Side-chain requirements of a nanobody against a HigA antidote protein

A methionine at the end of a helix, just before the chain turns through a glycine, marked the site examined here. The target was a bacterial addiction module antidote protein of the HigA family, and the binder was a nanobody, numbered sequentially along its chain rather than by an antibody convention. All structures and all shifts in binding were computed, and none was measured.

Target sequence: MHIPANRPPTHPGKILKEEFLILMGITQQELANQLKMSYQRISEIVNEKRGISESTALRLAKFFDTSVEFWFNLQRACNLYYAQKKNLKY

Starting nanobody: QVQLVESGGGLVQPRGSLRLSCAASGFTFSIRAISWYRQAPGKEREMVSTILSANDFTNYSDSVKGRFTISRDNAKNTVYLHMNSLKPEDTAVYYCNANTRYGNPWGQGTQVTVSS

Predicted starting complex, target first:
């Protein structure tokens, strides 16, 4: 029996923190240095206060050798989910 | 699926050296990062070192920085952890793992014992 999951998609910042940074032992400061981004911007992404922009997605994909679409699709799923929830409420 | 097998552990004297190997089989070119972890009795597993395949980025925990070196030999599909200046605190089972969203199962690891 399959029961559909009905929950918000995982924020790309949580994926970055839990599936990349923590597992690889990379600090947020070290990532900021490697991506040539401010620590504040990385911290806001990891704490789910800021989404991943096109520029950030390109830098992450290059550094971690992922596709750019990996990050874009994670962000798009979040954007779409919350836009749909907002529309359903009016 | 990638299978990773750790080897090269053993008993070594303090200030000695050891080289661990992490041999990959299966779909090796799908691996973008390999990390070494270790777990001592009664302690949580901790990250030791990471190497990314796309660039020369390497990273080390503070406890091993300057003493351990991670490297990759693509011809042998193997990642090495070169451990120098070993201390009794380095005694642990060492594991390697690919850092992926769906994670590989942990292997049996390889025991490193530094005599006190």
């Amino acid at each position: 029996m399959h029961i559909p999951a009905n929950r918000p998609p995982t924020h790309p910042g949580k994926i970055l923190k839990e599936e990349f940074l923590i597992l690889m032992g990379i600090t947020q400061q070290e990532l900021a240095n490697q991506l040539k981004m401010s620590y504040q911007r990385i911290s806001e992404i990891v704490n789910e206060k800021r989404g991943i922009s096109e520029s950030t997605a390109l830098r992450l994909a290059k550094f971690f050798d992922t596709s750019v679409e990996f990050w874009f699709n994670l962000q798009r799923a979040c954007n779409l989910y919350y836009a749909q929830k907002k529309n359903l409420k009016y | 699926q990638v299978q990773l097998v750790e080897s090269g552990g053993g008993l070594v004297q303090p200030r000695g050296s050891l080289r661990l190997s992490c041999a990959a089989s299966g779909f090796t070119f799908s691996i973008r990062a390999i990390s070494w972890y270790r777990q001592a009795p009664g302690k949580e597993r901790e990250m030791v070192s990471t190497i990314l395949s796309a660039n020369d980025f390497t990273n080390y925990s503070d406890s091993v920085k300057g003493r351990f070196t991670i490297s990759r030999d693509n011809a042998k599909n193997t990642v090495y952890l070169h451990m120098n200046s070993l201390k009794p605190e380095d005694t642990a089972v060492y594991y390697c793992n690919a850092n992926t969203r769906y994670g590989n199962p942990w292997g049996q690891g390889t025991q490193v014992t530094v005599s006190s």

On the target, the site comprised the helical residues Leu23 and Met24, the loop residues Gly25 and Ile26, a helical face bearing Glu30 and Gln34, and a stretch from Phe63 to Thr66. The binder approached it with all three CDR loops and part of its framework, and began with a salt bridge from its Arg32 to the target's Asp65. Each variant was built on the best design so far, called the baseline, and compared with it.

1. Serine in place of Phe29, in the binder's CDR1, was predicted to be strongly beneficial. Neither side chain made steady contact with the target. Elsewhere, the binder's Arg32 gained contact with the target's Thr66, and its Asn99 formed a hydrogen bond to the backbone of the target's Glu19. The effect was presumably indirect, perhaps through the way CDR1 settled. This variant became the baseline.

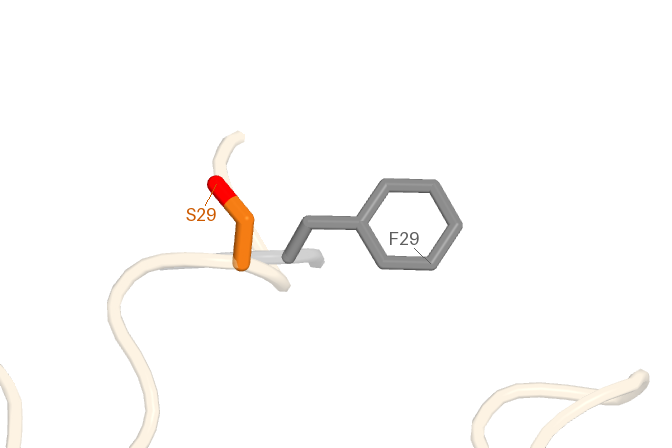
Serine in place of Phe29, with no target residue near enough to draw; in the close-ups, old side chains are gray, new ones orange and target residues blue. The close-ups each come from a single predicted structure, whose polar contacts are dashed; the description keeps to bonds found in a majority of the models.

2. With valine in place of Phe57 in CDR2 and phenylalanine in place of Asn104 in CDR3, predicted affinity was far lower. The ring of Phe57 had rested against the target's Ile26, Gln34 and Phe63, whereas Asn104 had only grazed its Leu23. The variant could not be placed reliably on the target. Loss of the ring was the likelier cause, although the two changes were not separated.

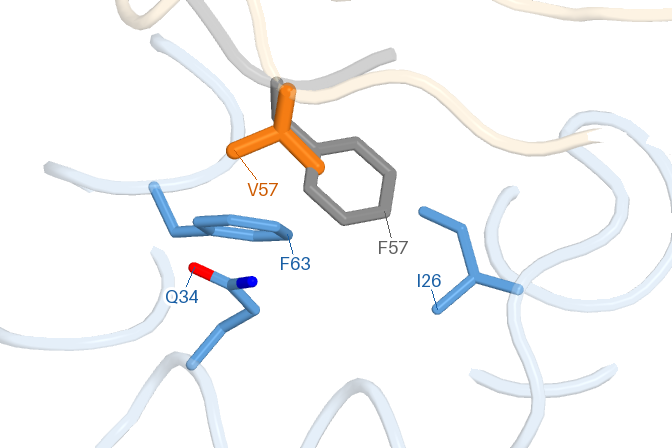
Valine in place of Phe57, beside the target's Ile26, Gln34 and Phe63.

3. Serine in place of Phe57, made alone, was predicted to be severely deleterious. No dependable binding arrangement emerged. A small polar side chain probably could not cover the nonpolar surfaces of the target's Ile26 and Phe63 as the ring had done.

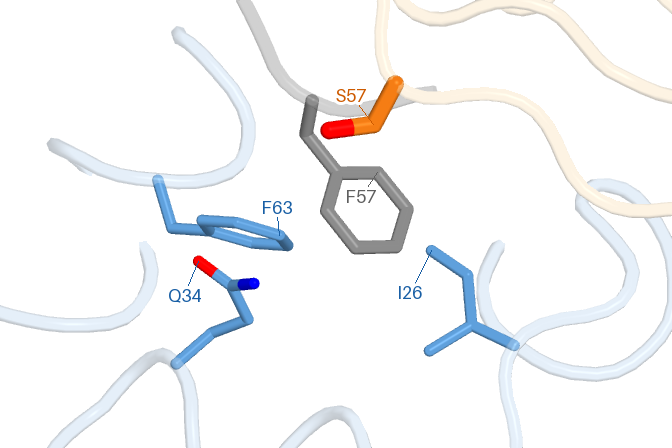
Serine in place of Phe57, with the target's Ile26, Gln34 and Phe63.

4. The variant with lysine in place of Ala54 and tyrosine in place of Phe57, both in CDR2, was expected to be a stronger binder. Tyrosine kept the contacts of the old ring and also reached the target's Glu30. Lysine lay against the target's Asp65, as alanine had, and its positive charge may have suited that acidic neighbour, though no salt bridge was seen. Either change could have supplied the gain, and both were carried forward.

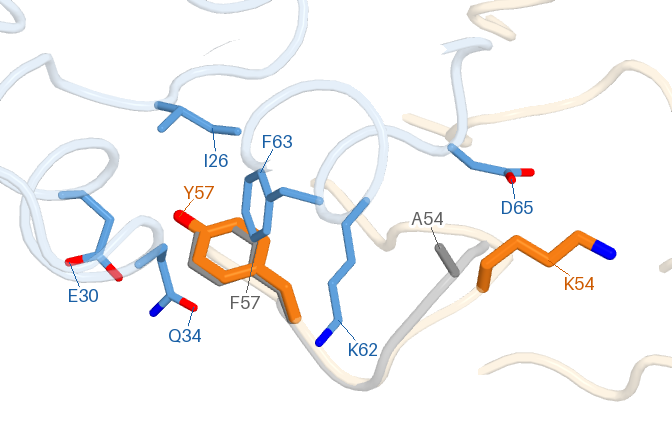
Lysine in place of Ala54 and tyrosine in place of Phe57, among the target's Ile26, Glu30, Gln34, Phe63 and Asp65.

5. With methionine in place of Tyr57, the nanobody was predicted to bind much worse. Methionine touched the same target residues, Ile26, Glu30, Gln34 and Phe63. However, the binder's Asn55 and Asn59 lost their hydrogen bonds to the backbone of the target's Phe63 and Met24, respectively, and its Met47 parted from Met24. A new bond from the binder's Arg32 to the backbone of the target's Asp65 did not compensate. A rigid ring may have held the surrounding loop in register in a way that a flexible chain could not.

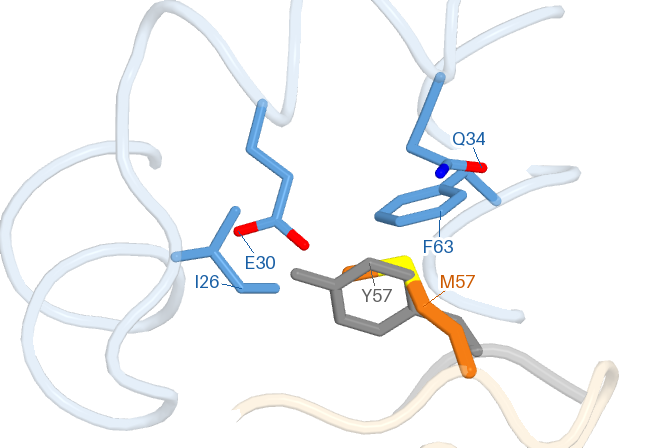
Methionine in place of Tyr57, against the target's Ile26, Glu30, Gln34 and Phe63.

6. Alanine in place of Leu52, in CDR2, together with valine in place of Tyr57, gave a far lower predicted affinity. Both original residues had leaned on the target's Phe63, and with both shortened the model found no convincing complex. The pair probably removed much of the nonpolar cover over that residue.

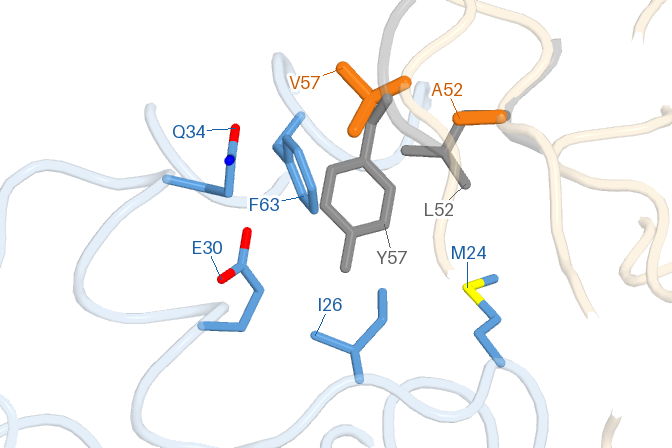
Alanine in place of Leu52 and valine in place of Tyr57, laid onto the baseline's pose near the target's Met24, Ile26 and Phe63.

7. The variant with isoleucine in place of both Leu52 and Tyr57 was expected to be a much weaker binder. Its position on the target was uncertain, even though both new side chains were hydrophobic. Isoleucine branches close to the backbone and has no flat face, so shape appeared to matter at one or both positions.

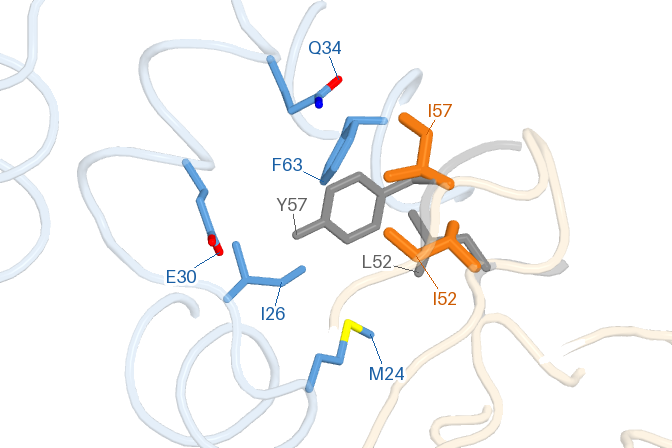
Isoleucine in place of Leu52 and Tyr57, near the target's Met24, Ile26 and Phe63.

8. Serine in place of Asn59, in CDR2, was predicted to be neutral. Asparagine had hydrogen-bonded to the backbone of the target's Met24 and Gly25, and serine kept only the bond to Met24. The binder's Tyr57 also lost touch with the target's Glu30. The lost interactions thus seemed to matter little, but with no gain the baseline kept asparagine.

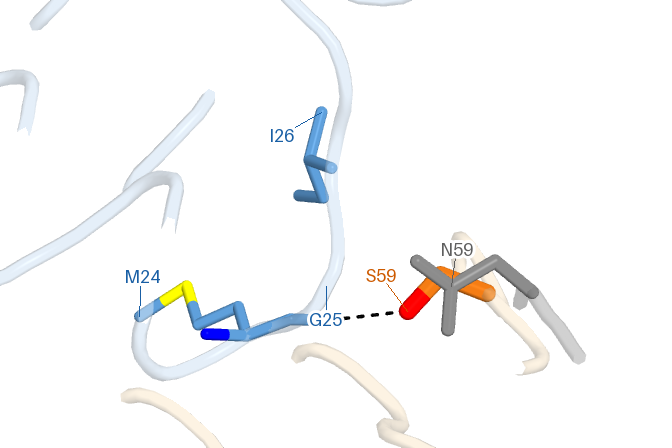
Serine in place of Asn59, beside the target's Met24, Gly25 and Ile26.

9. Isoleucine in place of Leu52, combined with serine in place of Tyr57, was predicted to be strongly deleterious. The contacts of both positions with the target's Phe63 gave way to an unresolved binding mode. Serine at position 57 had already been damaging alone, so little could be learned about the isoleucine.

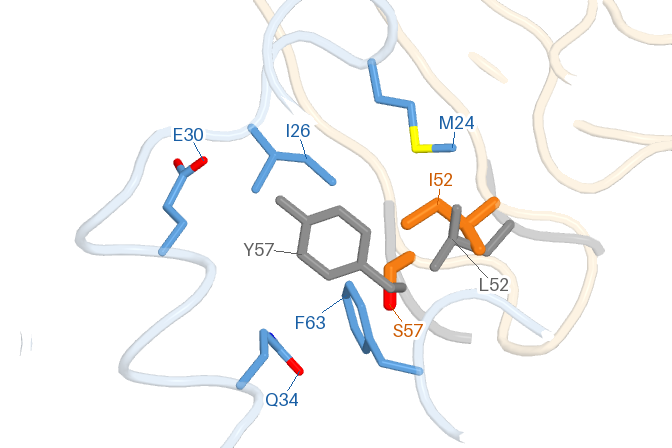
Isoleucine in place of Leu52 and serine in place of Tyr57, near the target's Met24, Ile26 and Phe63.

10. With proline in place of Ala33 in CDR1 and tryptophan in place of Tyr57, the nanobody was predicted to bind far worse. Ala33 had sat against the target's Met24, and the variant yielded no trustworthy pose. Proline may have distorted CDR1, or the larger ring may have overfilled the space by the target's Ile26 and Phe63. Tryptophan was therefore not tested cleanly.

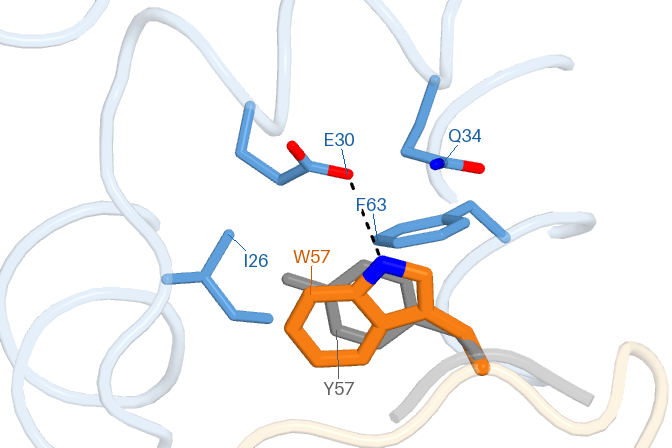
Tryptophan in place of Tyr57, with the target's Ile26, Glu30, Gln34 and Phe63.

11. Isoleucine in place of Thr50, in CDR2, lowered predicted affinity sharply. Threonine had both packed against the target's Met24 and hydrogen-bonded to its backbone, while isoleucine kept only the packing. The binder's Asn59 also lost its bond to that backbone, and its Met47 lost contact with Met24. The hydroxyl of threonine probably satisfied a main-chain group at the helix end that a hydrocarbon could only bury.

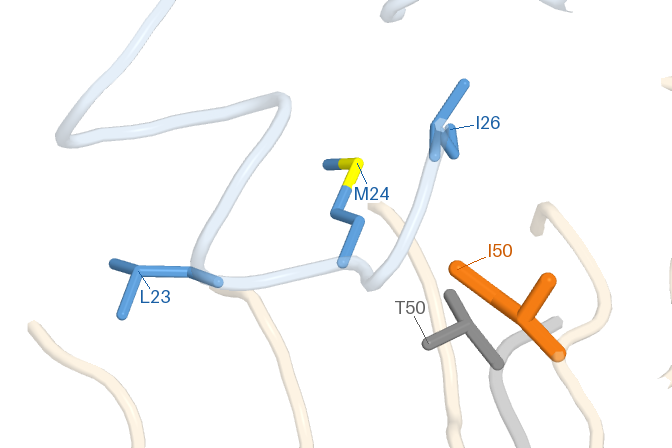
Isoleucine in place of Thr50, beside the target's Leu23, Met24 and Ile26.

12. Glycine in place of Ser35 in CDR1, with aspartate in place of Asn99 in CDR3, was predicted to be highly deleterious. Ser35 had merely brushed the target's Leu23 and Met24, whereas Asn99 had touched Met24 and bonded to the backbone of the target's Glu19. The new complex could not be modelled with confidence. A negative charge between an acidic residue and a nonpolar one was plausibly unfavourable, though glycine may also have loosened the binder.

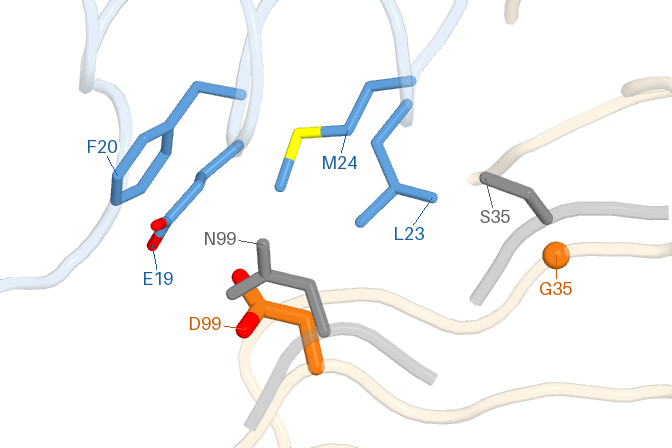
Glycine in place of Ser35 and aspartate in place of Asn99, near the target's Glu19, Phe20, Leu23 and Met24.

13. The variant with histidine in place of Arg32 in CDR1 and glutamine in place of Tyr57 was expected to be a far weaker binder. In the baseline, Arg32 had lain along the target's Phe20 and Thr66, and Tyr57 had covered the patch around its Ile26 and Phe63. With both replaced, no reliable placement was found, and the loss could not be divided between them.

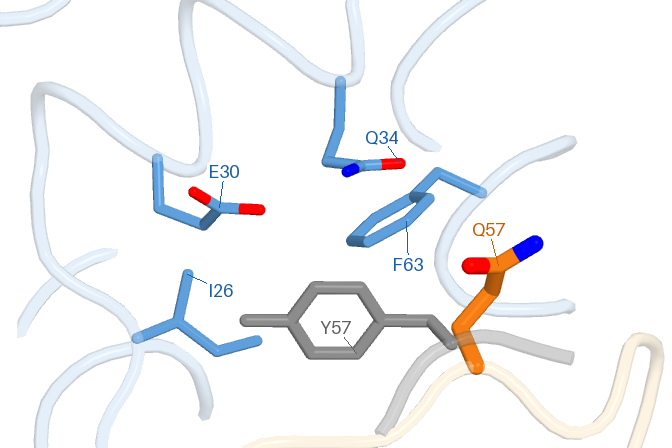
Glutamine in place of Tyr57, laid onto the baseline's pose beside the target's Ile26, Glu30, Gln34 and Phe63.

14. With glycine in place of Ala33 and histidine in place of Asn99, predicted affinity was higher. Glycine gave up alanine's contact with the target's Met24. Histidine lost the bond to the backbone of the target's Glu19 but lay against both Leu23 and Met24. Meanwhile, the binder's Arg32 bonded to the backbone of the target's Asp65, and its Met47 moved off Met24. The ring may have covered the helix end better, with glycine making room, but neither change was tested alone. Both entered the baseline.

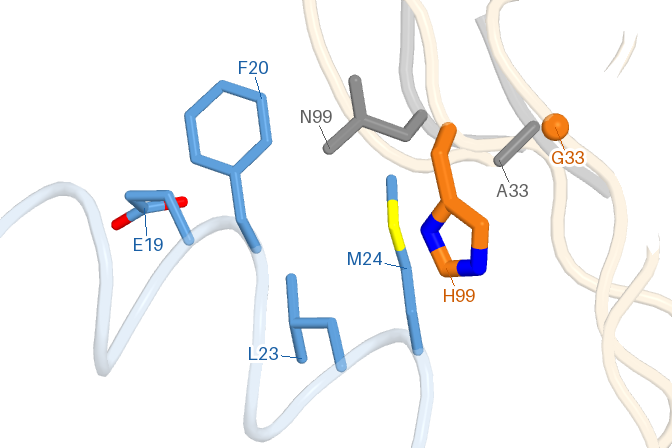
Glycine in place of Ala33 and histidine in place of Asn99, by the target's Glu19, Phe20, Leu23 and Met24.

15. Lysine in place of Thr50, with glutamate in place of Lys54, was predicted to be severely deleterious. The binder shifted, and Lys50 traded threonine's hold on the target's Met24 for a bond to the backbone of Gly25 and a salt bridge with Glu30. Glu54 left the target's Asp65, possibly repelled by it, and only skimmed Met24. The binder's Arg32 moved from the target's Asp65 and Thr66 to Leu23 and Met24, and its framework Tyr37 lost a bond to the backbone of Leu23. The new salt bridge apparently could not offset this displacement.

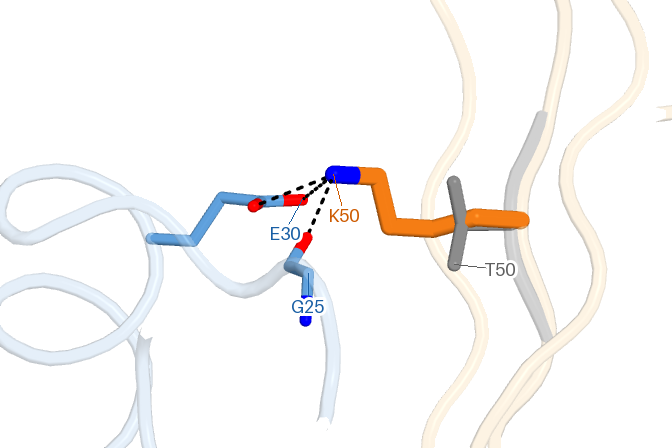
Lysine in place of Thr50, with the old binder laid onto the new pose beside the target's Gly25 and Glu30.

16. With serine in place of Arg32 and phenylalanine in place of His99, the nanobody was predicted to bind worse. Serine hydrogen-bonded to the target's Asp65 and to the backbone at Phe64 and Asp65, but did not reach Thr66. Phenylalanine retained histidine's contacts with the target's Leu23 and Met24, and the binder's Met47 returned to Met24. The contacts did not readily explain the decline, which could have reflected arginine's lost reach and charge or histidine's lost polarity.

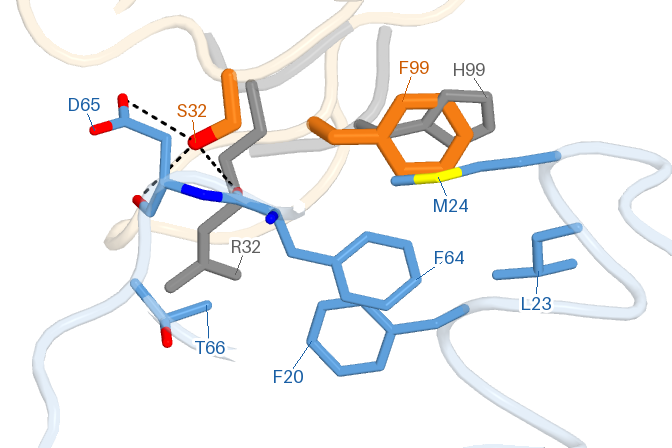
Serine in place of Arg32 and phenylalanine in place of His99, near the target's Leu23, Met24, Phe64, Asp65 and Thr66.

17. Methionine in place of Asn59 was predicted to be deleterious. It rested on the target's Gly25 but formed no hydrogen bond to the backbone there or at Met24. Since serine had been tolerated while bonding only to Met24, that bond was probably the more valuable one.

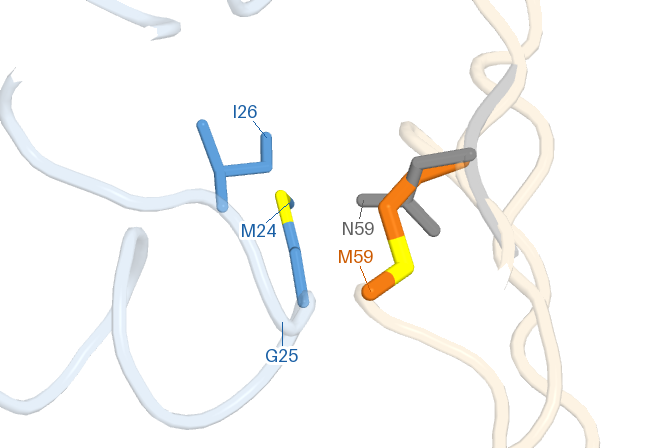
Methionine in place of Asn59, beside the target's Met24, Gly25 and Ile26.

18. Asparagine in place of Arg32, with histidine in place of Asn55 in CDR2, gave a much lower predicted affinity. Asn32 made only glancing contact with the target's Phe64 and Asp65. His55 touched the target's Phe63 but lacked asparagine's hydrogen bond to its backbone. Both changes removed a polar attachment to the same stretch, and either might have accounted for the loss.

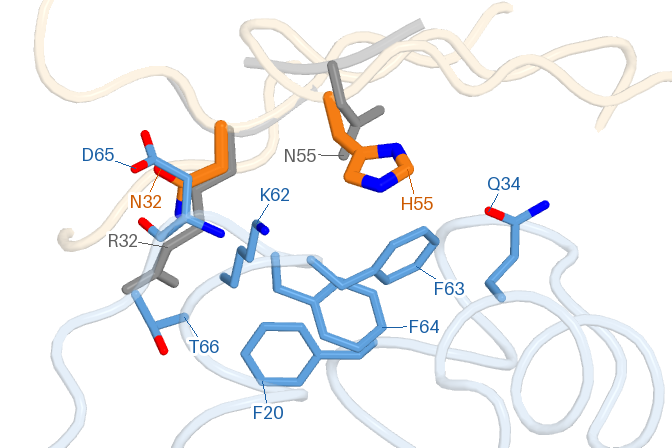
Asparagine in place of Arg32 and histidine in place of Asn55, along the target's Phe63, Phe64, Asp65 and Thr66.

19. The variant with valine in place of Arg32 was expected to be a much weaker binder. Valine scarcely reached the target's Met24, Phe64 and Asp65, and both the backbone bond to Asp65 and the packing on Thr66 disappeared. This isolated change suggested that the position needed a side chain able to reach the target's loop and hydrogen-bond to it.

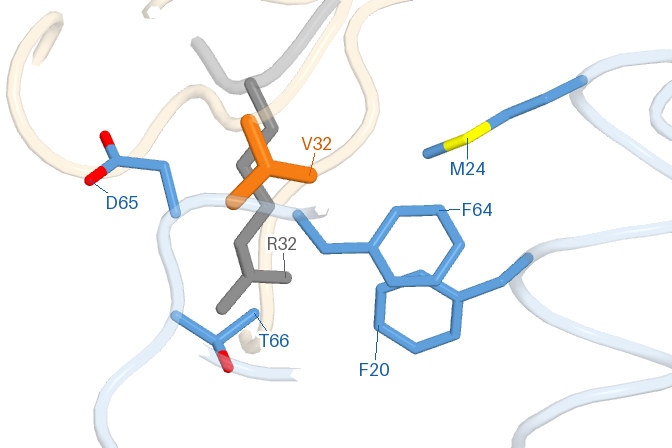
Valine in place of Arg32, near the target's Met24, Phe64, Asp65 and Thr66.

The best design overall was variant 14, which differed from the start by Ser29, Gly33, Lys54, Tyr57 and His99. It was predicted to bind far better than the starting nanobody, and its interface was modelled with confidence.

Final nanobody: QVQLVESGGGLVQPRGSLRLSCAASGFTSSIRGISWYRQAPGKEREMVSTILSKNDYTNYSDSVKGRFTISRDNAKNTVYLHMNSLKPEDTAVYYCNAHTRYGNPWGQGTQVTVSS

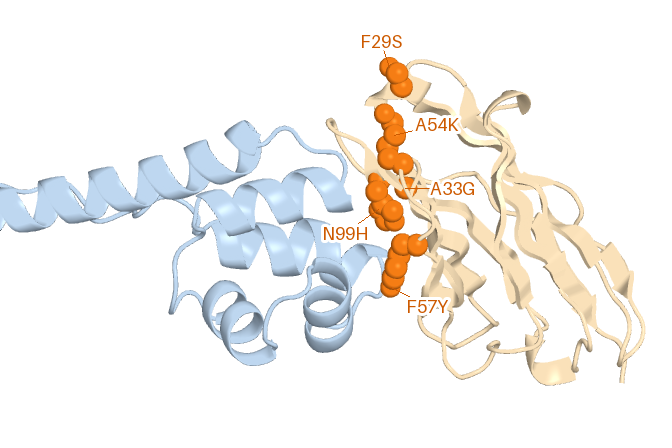
The whole final complex, with the target pale blue, the binder pale orange and the side chains that differ from the start as orange spheres.

Taken together, the predictions favoured a binder that covered the target's nonpolar side chains while hydrogen-bonding to the exposed backbone beside them. Around the target's Leu23, Met24 and Gly25, this meant threonine at binder position 50, a compact polar residue such as asparagine or serine at 59, and the retained framework Tyr37, with histidine at 99 favoured in company with glycine at 33. The patch formed by the target's Ile26, Gln34 and Phe63 called for phenylalanine or tyrosine at binder position 57, flanked by Leu52 and Asn55, neither of which was varied alone. The target's Asp65 and Thr66 were best met by arginine at binder position 32, with lysine accepted nearby at 54. Outside the interface, serine was preferred to phenylalanine at binder position 29.

The predictions argued against small or non-aromatic side chains at binder position 57, shorter replacements for Arg32, and nonpolar substitutes for the backbone-binding residues at 50 and 59. Acidic residues at 54 or 99 and lysine at 50 also fared poorly, although only in paired changes.